Q: The target is a phosphatidylethanolamine-binding protein from Verticillium, or possibly one domain of it: MAPRLEKTIGCLLKRARNISSLDDRPFHHGPAFVVHPDPTITIVSSDCGPSPAELHAEYLRNDLFKECGRMPCLSWNCPASIKDEVREWLLIIEDLDAPWCRPIVHGLYAGIPAAKLSVEPEDFVVVDDEKCRLDGGFHFGRNSRKRVYTAPKPMLNHGLHRYSFQVVALSRQLDVTLLESRATRKAYSKAIQGLVLGWGVWIASCERRWE

The starting design is a 72-residue minibinder: MKKFKLPKELRKYIKDDEDGKILRKALKLYAKKKGMDSSEESLNEIDFKDLVDFLESFPDKDELDEEVEKIK

Co-folded model of the target and the binder:
Amino acid sequence: MAPRLEKTIGCLLKRARNISSLDDRPFHHGPAFVVHPDPTITIVSSDCGPSPAELHAEYLRNDLFKECGRMPCLSWNCPASIKDEVREWLLIIEDLDAPWCRPIVHGLYAGIPAAKLSVEPEDFVVVDDEKCRLDGGFHFGRNSRKRVYTAPKPMLNHGLHRYSFQVVALSRQLDVTLLESRATRKAYSKAIQGLVLGWGVWIASCERRWE
Amino acid sequence: MKKFKLPKELRKYIKDDEDGKILRKALKLYAKKKGMDSSEESLNEIDFKDLVDFLESFPDKDELDEEVEKIK
């Protein structure tokens, strides 16, 4: 979107944000989470700080300077109550404040080994694009820009945007055909029904202003 | 140059003539998709909330940008 168009429409749409009509969109509000309404997993970031965090420039996408933006380092604890049941993890990154009718997915990852309680930027290097395999030993799904990870670049003049980094504990390994299919947010929401043991969210925010 | 006419609620978002041109294109896109004519009288009658809801109905900002670029 041209920057002048973006700043003007962004400012216009900011006025509508006082309406909380988008609260039903987060991945953790989906049908797989009906019996898990509250988070039980704590996520921390060694480089961005505790939730809620601020995303500084190195974690943001800047298309003018061809800067892709760094993925935050994240780590989490497995609750003792589910430790023997967890078989893998799912990670999804979403813009909670995007005004669009479709959820904006910045990253989607599944098949994270049960023993892997952290991710770092090196984990997201592609080792097999056809089978969606990453160097961290897991798979990527479909994001909104057909990338492995798209760093935040919120709409100009639209105010503060919150980005949800959600981890989900699963009681079963997902089918490898699904993991290799570059599966969508919708496909994973369906596939994990009945498998969720718990989840947690790390929130980080940023804003872009036309000045 | 000829000043653009815009609905009253949109005028406060204009800092220069280029912002006005952009907002007028958004109004014309709304009119096109809703089957309205694009006369200044018709564009001035567009409700602010209806315009916002229409713009938010797009799946992402790239699809909105693509449609706006088609408007003269």

Where do they meet?

A: Mainly along a target helix, where Leu5, Ile9, Leu12, Leu13 and Ala16 form a hydrophobic surface beside positively charged Arg4 and Lys7. The site also includes the target's N-terminus and loops, notably Ser20 to Leu22 and Pro99 to Arg102. All structures and outcomes here are computed predictions, not laboratory measurements. Each trial mutates the best design so far, called the template, and is compared with it.

Q: Does I22Y with L55F weaken or strengthen the association?

A: It is predicted to weaken it greatly. Binder Ile22, in helix 2, rests against target Arg4, Leu5 and Thr8, while binder Leu55, in helix 4, meets target Ile9 and Leu13. The variant has no reliable placement. Aromatic rings may be too bulky here, though either mutation could be responsible.

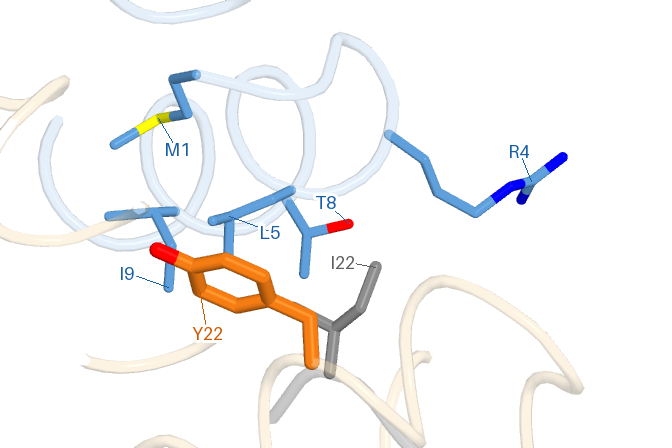
I22Y is overlaid on the template's pose, with the old side chain gray, the new one orange and target residues, including Arg4, Leu5 and Thr8, blue. In every panel, a dashed line is a polar contact in that particular model; the text counts only contacts that most of the models share.

Q: Does the binder bind better with P59V?

A: No, the prediction is far worse. Pro59, in a binder loop, lies against target Arg102, and with valine the binding arrangement becomes uncertain. Proline's rigidity may hold this loop in shape.

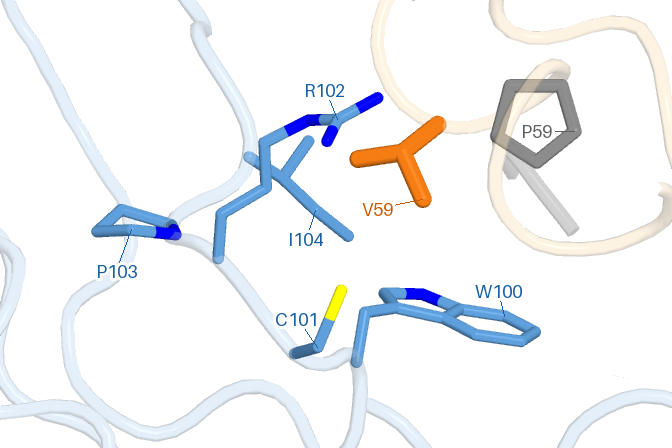
P59V is shown with target Trp100, Cys101 and Arg102.

Q: After E56V and F58Q, does it attach better than before?

A: No, it is expected to attach far less well. Binder Glu56, in helix 4, touches target Leu13 and Pro99, and both it and loop residue Phe58 make backbone hydrogen bonds with target Cys101. The variant cannot be placed confidently, perhaps because the original side chains help align that backbone.

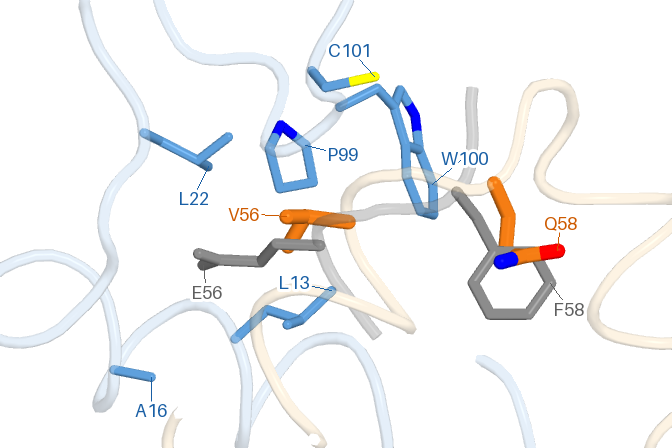
E56V and F58Q are shown with target Leu13, Pro99 and Cys101.

Q: Does D16P with D60H weaken or strengthen the association?

A: It greatly weakens the modelled association, leaving no dependable pose. Both positions are in binder loops: Asp16 forms a salt bridge with target Arg4, and Asp60 only grazes target Trp100 and Ile104. Lost charge or altered loop shape could be the cause.

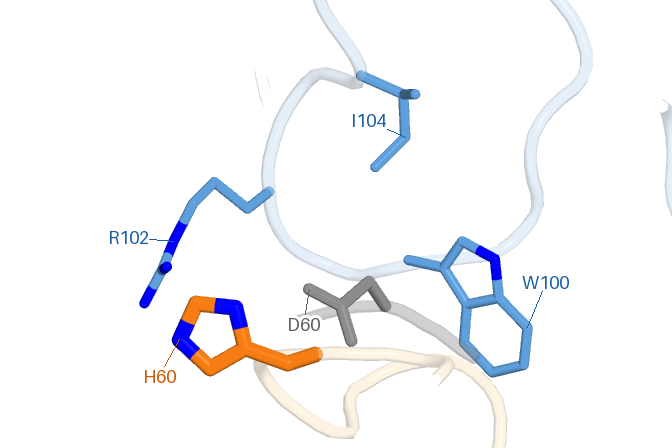
D60H is overlaid on the template's pose near target Trp100, Arg102 and Ile104.

Q: Is binding better with D65E?

A: Yes, predicted binding is better, and this becomes the template. In binder helix 5, Asp65 lies against target Met1 and Leu5. Glu65 keeps both contacts and adds hydrogen bonds to the backbone of target Met1 and Ala2, probably through its longer reach. Binder Leu23 meanwhile loses contact with target Thr8.

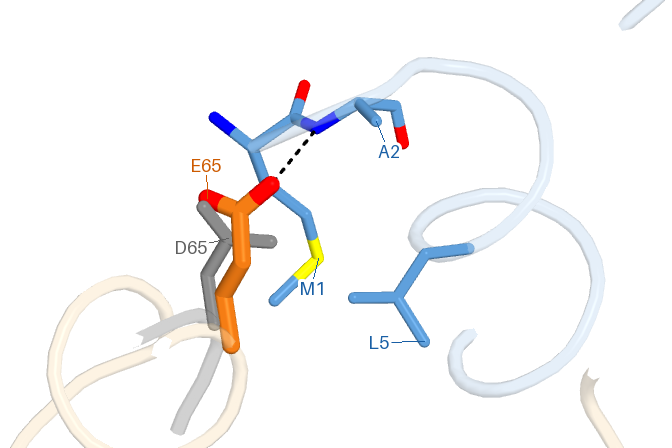
D65E is shown with target Met1, Ala2 and Leu5.

Q: After L10I and D19E, does it attach better?

A: No, it is predicted to attach about as before, so neither is kept. Binder position 10, in helix 1, touches target Leu12 either way. In helix 2, binder Asp19 forms salt bridges with target Arg4 and Lys7. Glu19 keeps only the Lys7 bridge but rests against target Lys7 and Thr8, which may compensate.

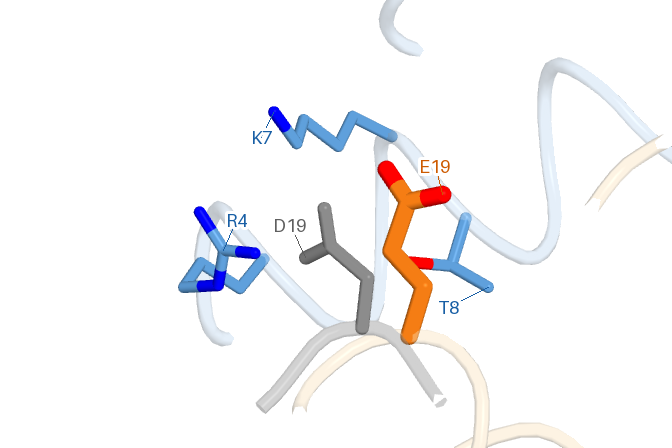
D19E is shown with target Arg4, Lys7 and Thr8.

Q: Does D19L weaken or strengthen the association?

A: It weakens the predicted association sharply. Leucine cannot form the salt bridges to target Arg4 and Lys7, and no convincing pose emerges. Since glutamate is tolerated, negative charge seems to matter more here than exact length.

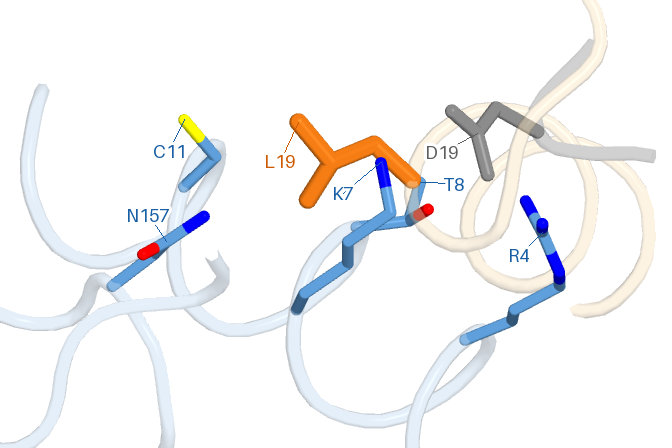
D19L is overlaid on the template's pose near target Arg4, Lys7 and Thr8.

Q: Does it bind better with F48W and K61M?

A: No, computed binding is far worse, with no reliable placement. Binder Phe48, in helix 4, touches target Leu12. Binder Lys61, in helix 5, lies against target Met1 and Trp100 and forms a salt bridge with Glu6. Tryptophan may crowd the interface and methionine cannot pair charges, but their effects cannot be separated.

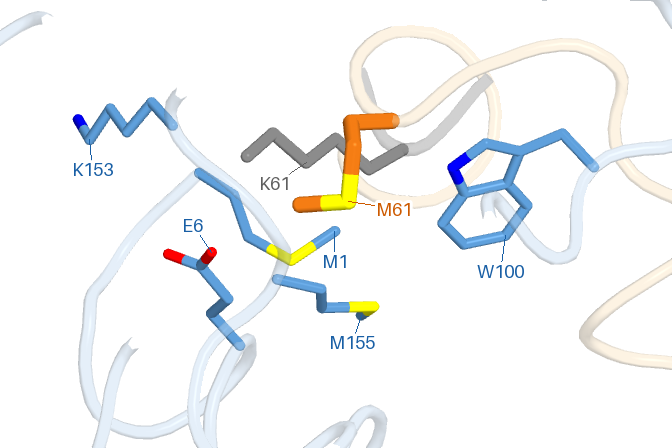
K61M is overlaid on the template's pose near target Met1, Glu6 and Trp100.

Q: After L51F and E56Q, does it attach better?

A: Yes, it is predicted to attach better, and both join the template. In binder helix 4, Leu51 has no lasting target contact, while Phe51 just brushes target Leu12. Gln56 keeps the contacts with target Pro99 and Cys101, adds packing against Leu13 and Leu22, and hydrogen-bonds to Ser20. A neutral amide may suit this partly hydrophobic spot, though neither mutation is tested alone.

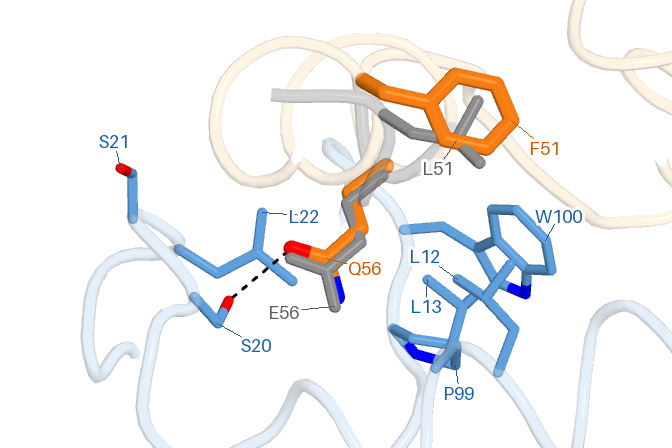
E56Q and L51F are shown with target Leu12, Leu13, Ser20 and Leu22.

Q: Does D47E weaken or strengthen the association?

A: It does neither in the prediction, and the template stays. Neither acid at this binder loop position touches the target steadily, and small packing shifts elsewhere bring no clear gain.

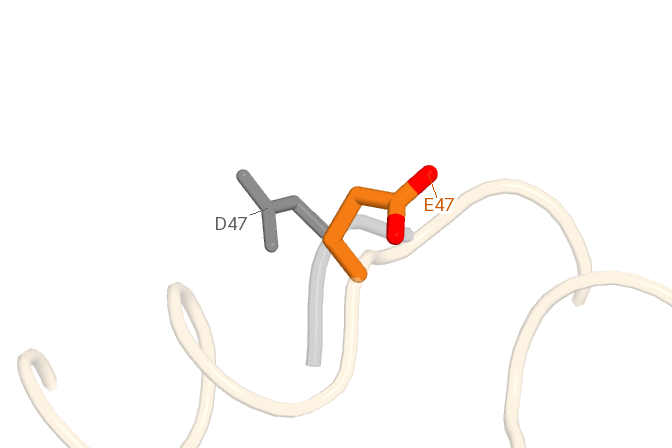
D47E is shown with no target residue close enough to draw.

Q: Is binding better with L10K?

A: No, it is expected to be far worse. Binder Leu10 sits against target Leu12, and the lysine variant has no trustworthy pose. With isoleucine tolerated, this position appears to need a hydrophobic side chain.

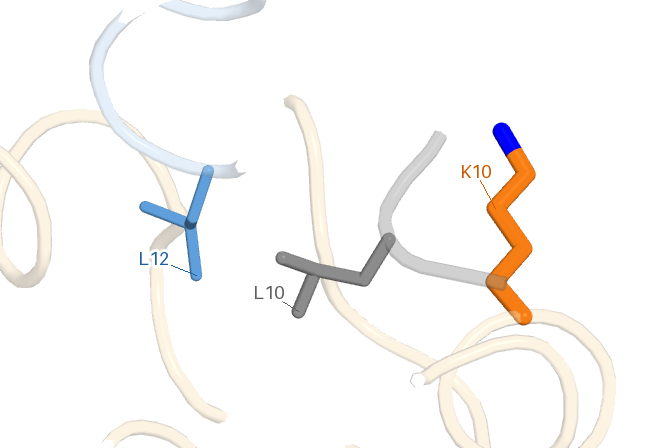
L10K is overlaid on the template's pose near target Leu12.

Q: After Q56E and E65D, does it attach better?

A: No, modelled attachment is far poorer. Binder Glu56 loses target Ser20 and Leu22, while Asp65 still meets target Leu5 and also touches Met1. Binder Phe48 loses target Ala16 and Ile19, and binder Lys49 loses its hydrogen bond to target Ser21. These reversions leave only L51F, which apparently cannot sustain the gains alone.

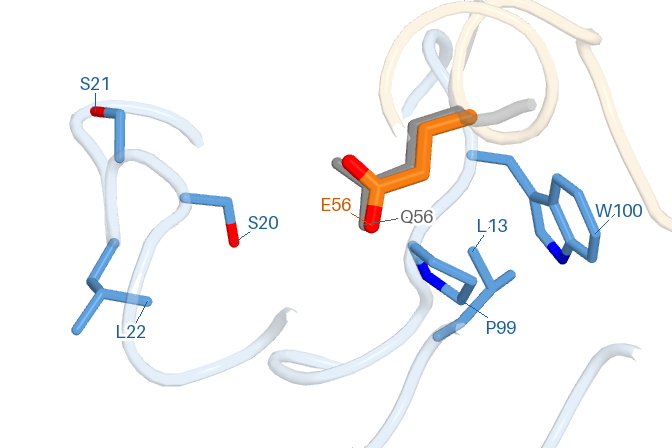
Q56E is shown with target Leu13, Ser20, Leu22 and Pro99.

Q: Does D53K with Q56R weaken or strengthen the association?

A: It greatly weakens the computed association. In binder helix 4, Asp53 hydrogen-bonds to target Ser21, but Lys53 makes no steady contact, and binder Lys49 also lets go of that serine. Arg56 bonds to the backbone of target Ala16 but gives up Leu13, Ser20 and Pro99. A poorer hold on the target's serine loop may explain the result.

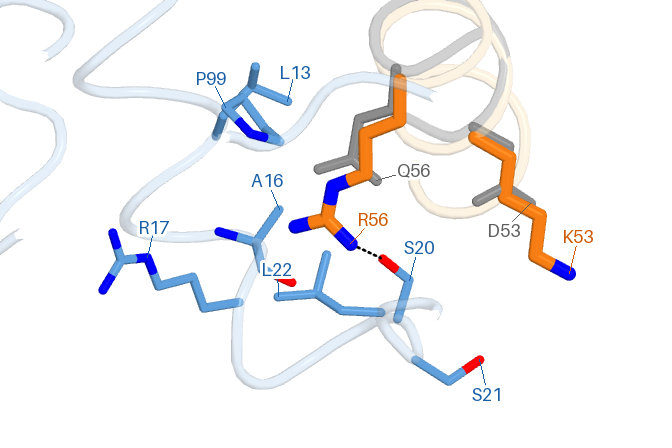
Q56R and D53K are shown with target Ala16, Ser20, Ser21 and Leu22.

Q: Does it bind better with K49I and Q56D?

A: No, predicted binding is far worse, and the pose is uncertain. Binder Lys49, in helix 4, touches target Ile19 and makes a hydrogen bond to Ser21 that an isoleucine side chain cannot supply. Aspartate is charged and shorter than binder Gln56, so it may fit poorly between target Leu13, Ser20 and Leu22.

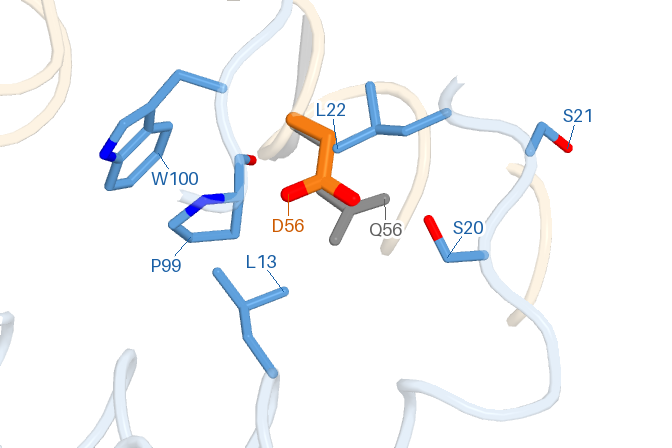
Q56D is overlaid on the template's pose near target Leu13, Ser20 and Leu22.

Q: After F4Y and Q56R, does it attach better?

A: No, it is predicted to attach far less well. Binder loop position 4 makes no stable target contact with either ring. Arg56 keeps the bond to target Ser20 this time but loses Leu13 and Leu22, and binder Phe58 loses its backbone bond to target Cys101. Arginine may be too large, although F4Y could also contribute.

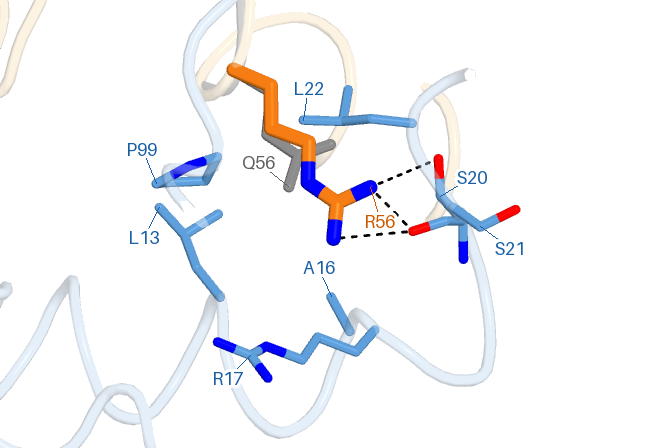
Q56R is shown with target Leu13, Ser20, Leu22 and Pro99.

Q: Does L29A with E45K weaken or strengthen the association?

A: It strengthens the predicted association, and both enter the template. Binder positions 29, in helix 2, and 45, in helix 3, have no steady target contact before or after. Binder Leu55 gains packing against target Ile9, while binder Lys61 loses packing against target Glu6. The contacts do not really explain this gain.

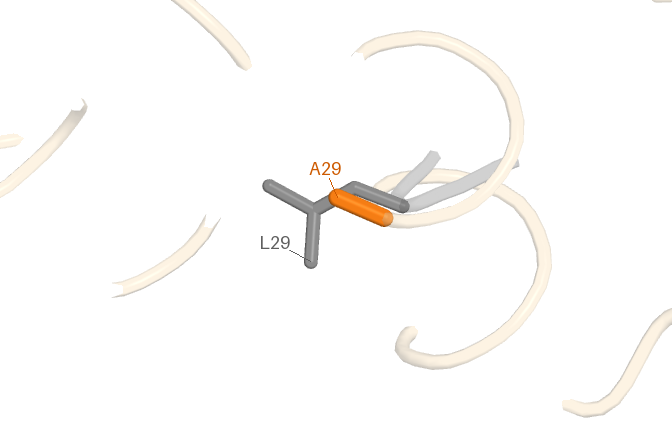
L29A is shown with no target residue close enough to draw.

Q: Is binding better with Q56K and K61Q?

A: No, modelled binding is worse. Binder Lys56 keeps target Leu13, Pro99 and Cys101 but loses Ser20 and Leu22. Binder Gln61 still touches target Met1 and Trp100 and avoids the like charge of Arg208, but lacks the Glu6 salt bridge. Binder Lys49 and Asp53 also release target Ser21. Losses at either site could be responsible.

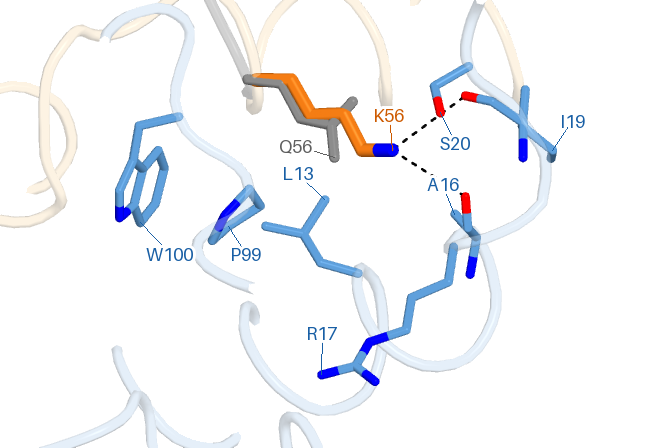
Q56K is shown with target Leu13, Ser20 and Pro99.

Q: Which design is best overall?

A: The template carrying L29A, E45K, L51F, E56Q and D65E. It has a confidently modelled interface and is predicted to bind far better than the start: MKKFKLPKELRKYIKDDEDGKILRKALKAYAKKKGMDSSEESLNKIDFKDFVDFLQSFPDKDELEEEVEKIK

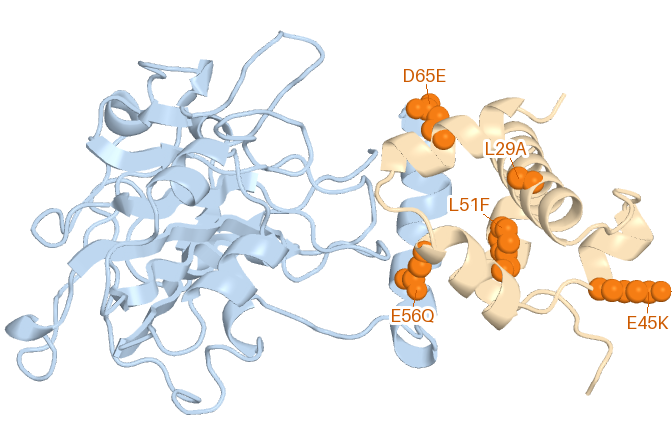
The final complex shows the target in pale blue and the binder in pale orange, with side chains that differ from the start as orange spheres.

Q: What does this target want from a binder?

A: The predictions favor hydrophobic side chains along the target helix: binder Leu10, Phe48 and Phe51 on target Leu12, binder Ile22 on target Leu5, and binder Leu55 on target Ile9 and Leu13. Around them, they favor an acid at binder position 19 facing target Arg4 and Lys7, glutamate at 65 reaching the target's N-terminus, and probably lysine at 61 opposite target Glu6.

At the target loops, they favor neutral binder Gln56 beside target Ser20 and Leu22, polar binder Lys49 and Asp53 at target Ser21, and binder Pro59 next to the backbone pairing with target Cys101.

They disfavor lysine at binder position 10, leucine at 19 and valine at 59. Charged residues at 56 and bulkier aromatics at 22, 48 and 55 also look best avoided, though that evidence comes only from paired mutations.